# Fitting a nanobody to a Leptonema illini protein

How does a binder cover exposed hydrophobic side chains while satisfying the polar groups around them? This site on a plasmid stabilization system protein from Leptonema illini poses that problem: phenylalanines and an isoleucine lie among hydroxyls, amides and carboxylates, which are costly to strip of water.

Target sequence: MKRYKFGEHARQELILTTKGYRAISASLSRRFVKEFQATLSTIRQFPEIGVQSYGGAQKFHLDVFKYTIVYIVLDDIVHIVAVAPQRKKPGYWKDRLRNIHQ

Starting nanobody: QVQLVESGGGLVQAGGSLRLSCAASGSTSDFSASGWYRQAPGKERELVAAISRDGRNIYYADSVKGRFTISRDNAKNTVYLQMNSLKPEDTAVYYCAAFSRSYQILYWGQGTQVTVSS

In silico complex, binder last:
């Protein structure tokens, strides 16, 4: 299972999304976090499975929640680029790739 | 706990087709992703195809893209690899693998031999 790192923007997206669900209910927030962690584990085991996207990034959808994990694999590390709501403009995260290549 | 059993391997002429099956001993709903690996003599095991539980994410290695199709039948707890236009280079032992999200464990099948003669 590959190592992983959160980009700063992706970390903030996860925090804000989790807090948003917690405002609805603690149960919903826990379900989101559980599904997010399971999805991340799947990506770390099968990093190739994500749909190819801009700049070598890949995308993997959550099952229930309408979010997509955007990631890029560099030096055998899974870099989480975005925790993206599926309704948001495709590719809004593209500029984040500059920081990961450094 | 969970067992994966491959079937459908064998000897086939170049240009022919085979369909591999991977049956699970229980429900596949716990598997967040399943895949097929192959290992030819003297080579490292390589991922050939993978499919997510909901079918929305599918991967194919470049060497098989357009020729192989992965699919799953959740009612039968089975994952398939349809292999068309087979080449001698496809000769390998093919292994089914499935990742349990609950146990965070990658399960492996025993492997099935595929031999493509020219």

Every structure and binding outcome here comes from prediction rather than measurement. Residues are numbered sequentially along each chain, without an antibody scheme, and all mutations are in the binder.

## R53Y+N57Y

Does R53Y+N57Y leave affinity intact? Predicted affinity actually increases, making this the running best. In CDR2, N57 touches target I49 and F60. The larger Y57 also reaches G50, V51 and H61, and hydrogen-bonds to the H61 backbone. That broader footprint plausibly outweighs losing the salt bridge from R53 to target D63.

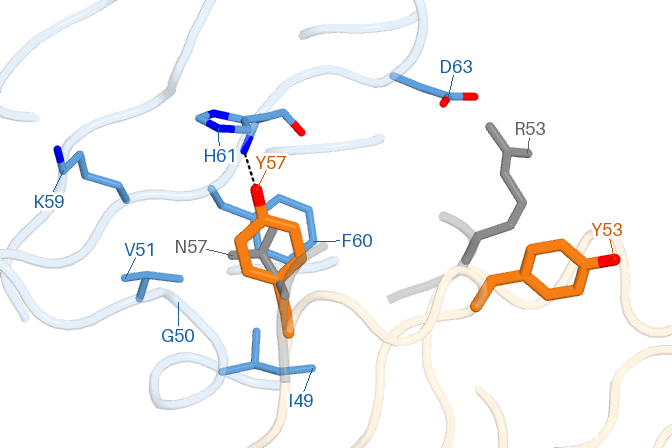
N57Y and R53Y, with old side chains gray, new ones orange and target residues, including I49, F60, H61 and D63, blue. Only one of the repeated predictions is pictured each time, with dashes for its possible hydrogen bonds; the discussion ignores those that don't recur across predictions.

## Y57W+Y59F+L106Y

Is Y57W+Y59F+L106Y a stronger binder? No, it is predicted to be far weaker. The mutations alter Y57 along with Y59, which rests on target E48, and L106, which meets target Q45 and F46. No reliable binding geometry emerges, so the cause stays open.

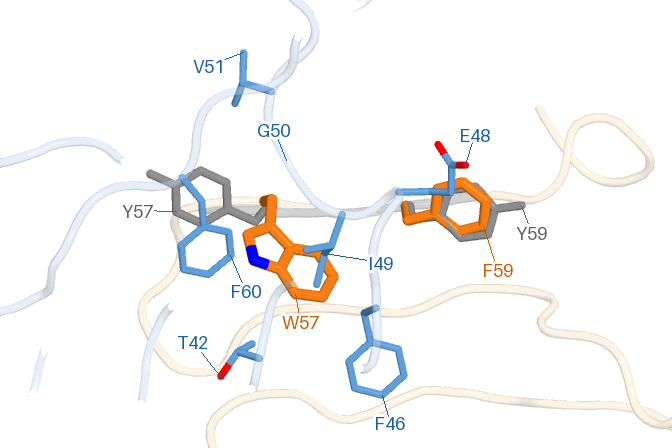
Y57W and Y59F, overlaid on the earlier pose near target E48, I49 and F60.

## D54N+F99L+Y103T+Q104L

Does D54N+F99L+Y103T+Q104L lose or gain affinity? It gains predicted affinity and is carried forward. In CDR3, L99 keeps only target S41 and T42 from the wider footprint of F99, while L104 trades target S41 for Q37 and A38. Position 103 makes no lasting contact either way.

Framework Y37 gains a hydrogen bond to target Q45, and D54N removes a negative charge near target D63. A better fit along the helix and reduced repulsion could both contribute.

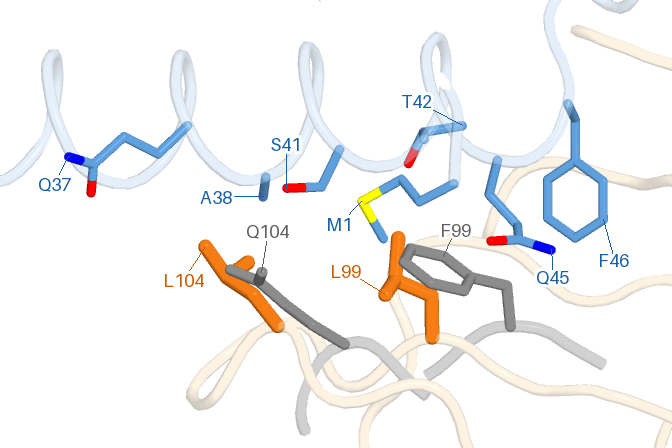
F99L and Q104L beside target Q37, A38, S41 and T42.

## S34N+S52T+Y53S

Is S34N+S52T+Y53S favourable or unfavourable for binding? Favourable, in the model, and it becomes the running best. T52 settles against target F60, which S52 only grazes, perhaps thanks to the added methyl group. S53 gives up a hydrogen bond that Y53 has by now formed with target D63, while position 34 still just brushes target F46.

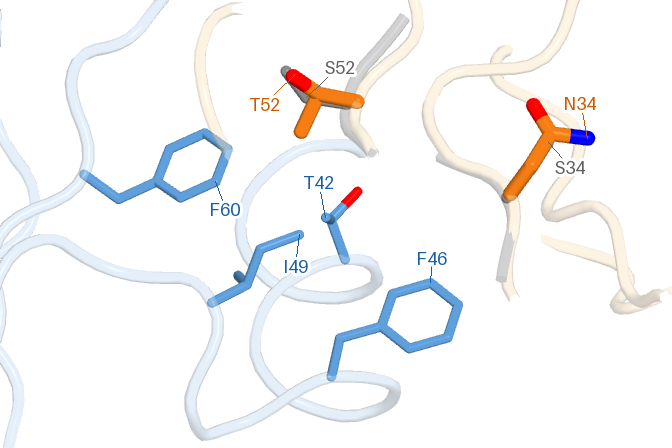
S52T and S34N near target F46, I49 and F60.

## N54R+Y57M+L106H

Is N54R+Y57M+L106H stronger than the running best? No, its computed binding is far weaker. R54 gains a salt bridge to target D63, and H106 a hydrogen bond to target Q45. However, M57 loses target V51 and the bond to the H61 backbone, which the new polar contacts may be unable to repay.

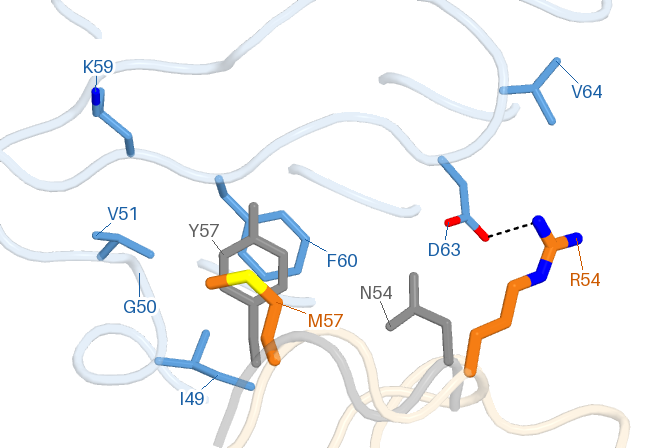
Y57M and N54R near target V51, F60 and D63.

## R56W+Y57I+Y59M+L99S

Is R56W+Y57I+Y59M+L99S an improvement? No, it is predicted to be a large step backward. It removes the arginine pairing with target D63, both tyrosines around target I49 and a leucine on the helix. The complex cannot be modelled with confidence, and no single mutation can be blamed.

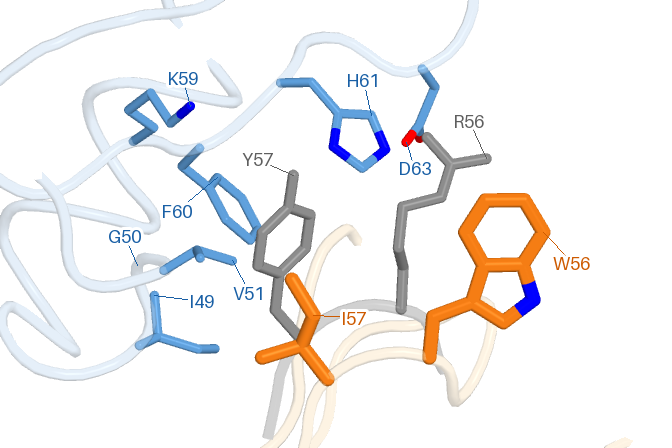
Y57I and R56W near target I49, F60 and D63.

## A33Y+L104I

Does A33Y+L104I preserve affinity? No, predicted affinity drops sharply, and the binder's placement becomes uncertain. A33 in CDR1 already touches target F46, so tyrosine may not fit. Isoleucine, which branches closer to the backbone, could also disturb the fit of position 104 against target Q37 and A38.

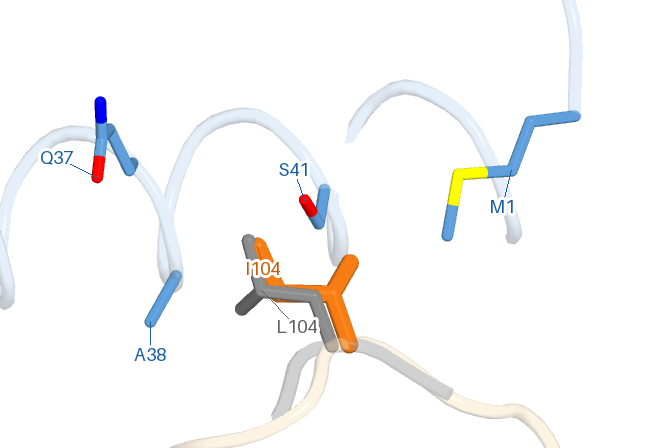
L104I beside target Q37, A38 and S41.

## N54Y+R56K+Y57Q

Is N54Y+R56K+Y57Q a stronger binder? No, it is expected to be much weaker. Y54 lies against target D63, but K56 fails to keep the arginine's salt bridge there. Q57 retains only target F60, suggesting that a flexible amide is a poor substitute for the tyrosine ring.

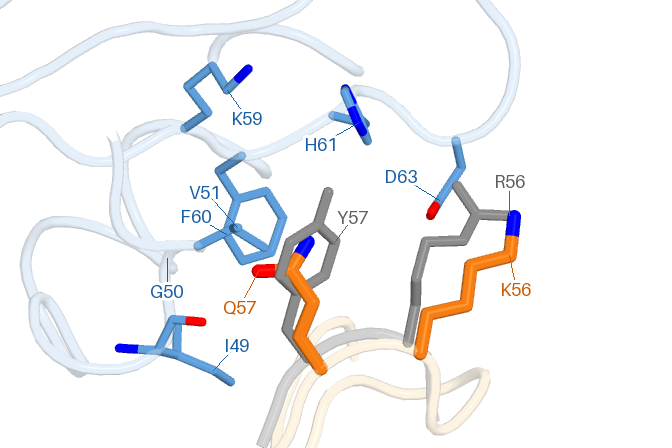
Y57Q and R56K near target F60, H61 and D63.

## F31I+S32K+I105R

Can you tell whether F31I+S32K+I105R loses or gains affinity? It gains in the prediction and becomes the running best. In CDR1, S32K exchanges a hydrogen bond to target T42 for a salt bridge to D63. Binder N54 and R101 also engage that carboxylate, and L104 adds target S41.

Charge complementarity is a likely explanation. Positions 31 and 105 make no stable contact before or after, though they could act indirectly.

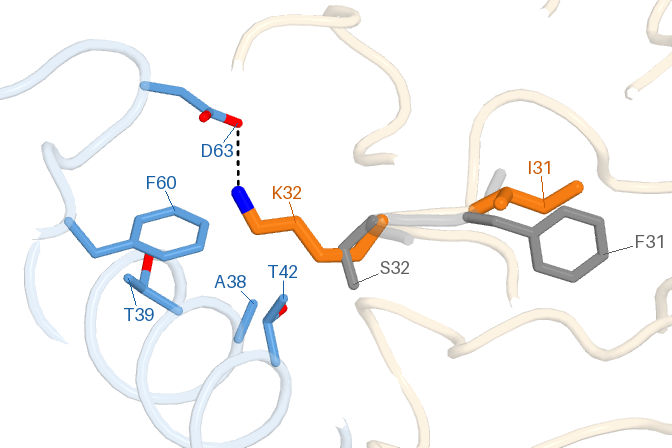
S32K and F31I near target T42 and D63.

## A50I+T52I+Y59T

Is A50I+T52I+Y59T favourable or unfavourable? Strongly unfavourable for predicted binding, with no dependable docking arrangement. A50 and T52 already meet target F46 and F60, respectively, so isoleucines may crowd them. Y59T also removes the ring lying on target E48 and I49.

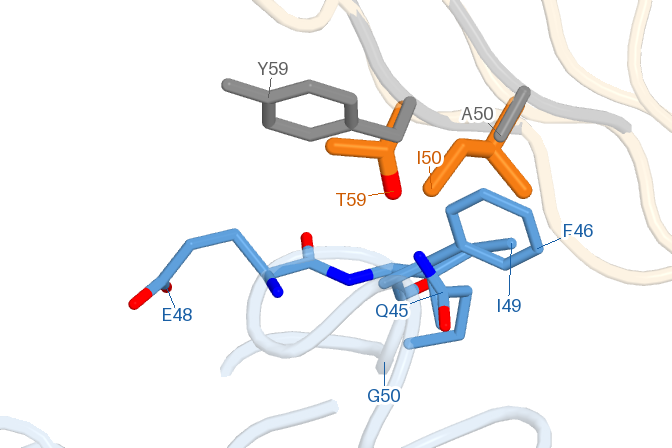
Y59T and A50I, overlaid on the earlier pose near target F46, E48 and I49.

## K32Y+N54R+Y57E

Does K32Y+N54R+Y57E bind more strongly than the running best? No, it is modelled as far weaker. Y32 spreads over the helix and hydrogen-bonds to target T39, but the K32 and R101 salt bridges to target D63 vanish, and R54 supplies none. E57 loses target V51 and the H61 bond. These losses appear to dominate.

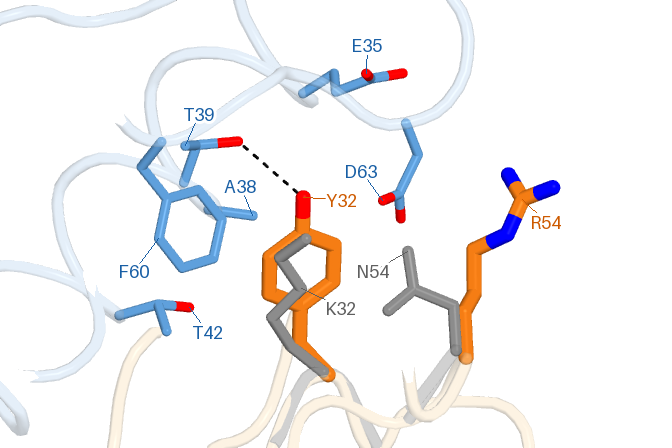
K32Y and N54R near target T39, T42 and D63.

## A50K+L99P

Does A50K+L99P improve on the running best? No, predicted binding falls far behind, and no trustworthy pose remains. Lysine may force a long, charged chain against target F46. Proline replaces the leucine on target S41 and T42 and could distort CDR3.

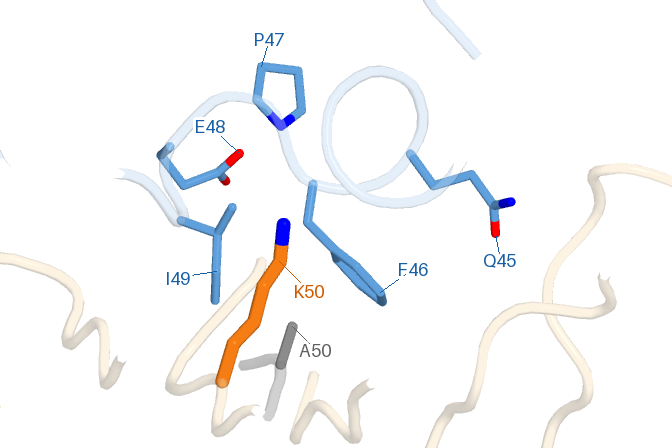
A50K near target F46, E48 and I49.

## A50Y+L104N

Does A50Y+L104N leave affinity intact? No, computed affinity falls steeply, and the binder finds no convincing position. Tyrosine may be too bulky beside target F46, while asparagine lacks the hydrocarbon surface that L104 presents to target Q37, A38 and S41.

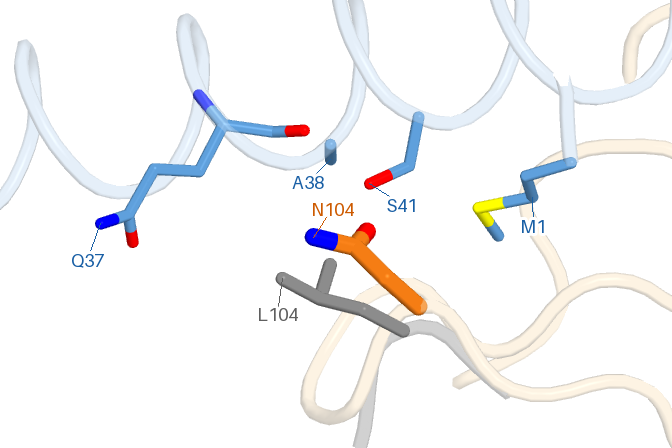
L104N, overlaid on the earlier pose beside target Q37, A38 and S41.

## A50V+L99G+L104D

Is A50V+L99G+L104D a stronger binder? No, it is predicted to be much weaker. V50 does fit against target F46 and I49, but G99 only skims Q45 and F46, and D104 shifts to target M1. Binder K32 loses its salt bridge, and R101 approaches the like charge of target K34. Removing both leucines probably loosens CDR3 from the helix.

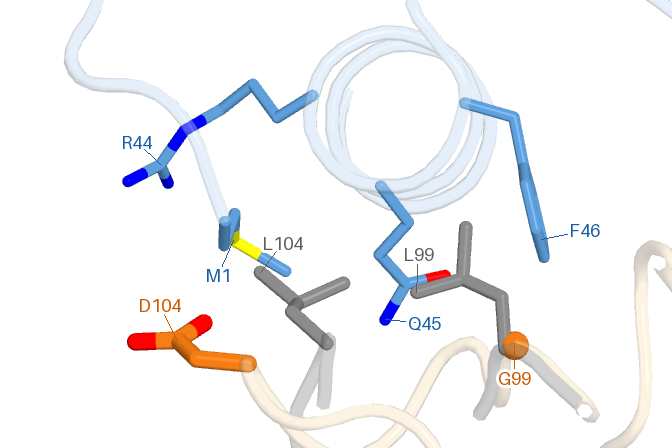
L104D and L99G near target M1, Q45 and F46, with the old binder overlaid on the new pose.

## N54Q+Y57F

Does N54Q+Y57F lose or gain affinity? It loses predicted affinity. F57 still covers target I49, V51 and F60, but has no hydroxyl to bond with the H61 backbone. Q54 likewise touches target D63 without the former hydrogen bond. Packing alone seems insufficient, though either lost bond could be responsible.

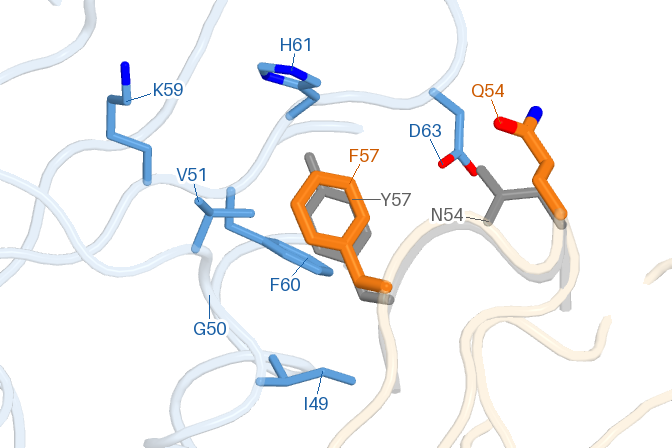
Y57F and N54Q near target F60, H61 and D63.

## T52S+Y57K+L99F+L104A

Is T52S+Y57K+L99F+L104A favourable or unfavourable? Very unfavourable, according to the model. The binder adopts a different pose: K57 moves to target F46 and E48, and S52 leaves target F60. F99 and A104 occupy the patch that Y57 covers in the running best, apparently a poor exchange.

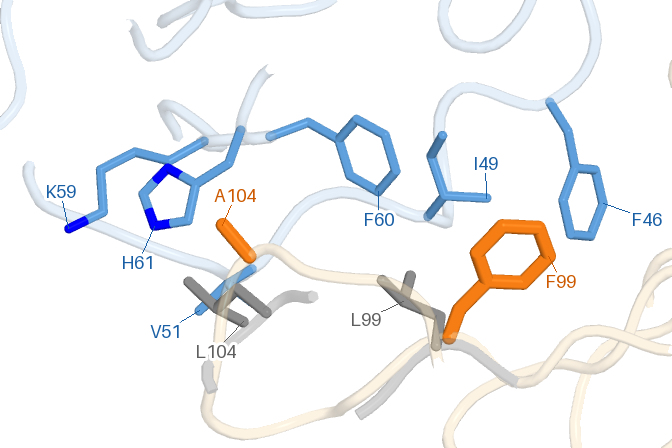
L104A and L99F near target I49, F60 and H61, with the old binder overlaid on the new pose.

## What this target wants

The best design overall is the variant that adds F31I+S32K+I105R, and it is predicted to bind far better than the start, with a confidently modelled interface. In full, it carries F31I+S32K+S34N+S52T+R53S+D54N+N57Y+F99L+Y103T+Q104L+I105R.

Final sequence: QVQLVESGGGLVQAGGSLRLSCAASGSTSDIKANGWYRQAPGKERELVAAITSNGRYIYYADSVKGRFTISRDNAKNTVYLQMNSLKPEDTAVYYCAALSRSTLRLYWGQGTQVTVSS

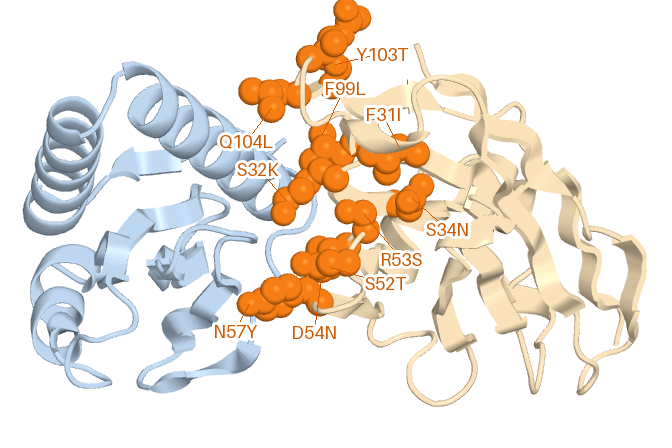
The final complex, with the target pale blue, the binder pale orange and side chains that differ from the start as orange spheres.

The predictions favour tyrosine at binder position 57, covering target I49, V51 and F60 while bonding to the H61 backbone, with T52 and Y59 packing alongside. They favour leucines at 99 and 104 along the helix, and positive or hydrogen-bonding partners for target D63, here K32, R101 and N54. Target F46 sits among the binder's small A33 and A50 and framework Y37 and L47, while Y37 and L106 meet target Q45.

Variants fare worse in prediction when they replace Y57, enlarge A33 or A50, or put tiny or polar residues in place of L99 and L104. Because every variant combines mutations, these preferences are inferences from recurring patterns rather than isolated effects.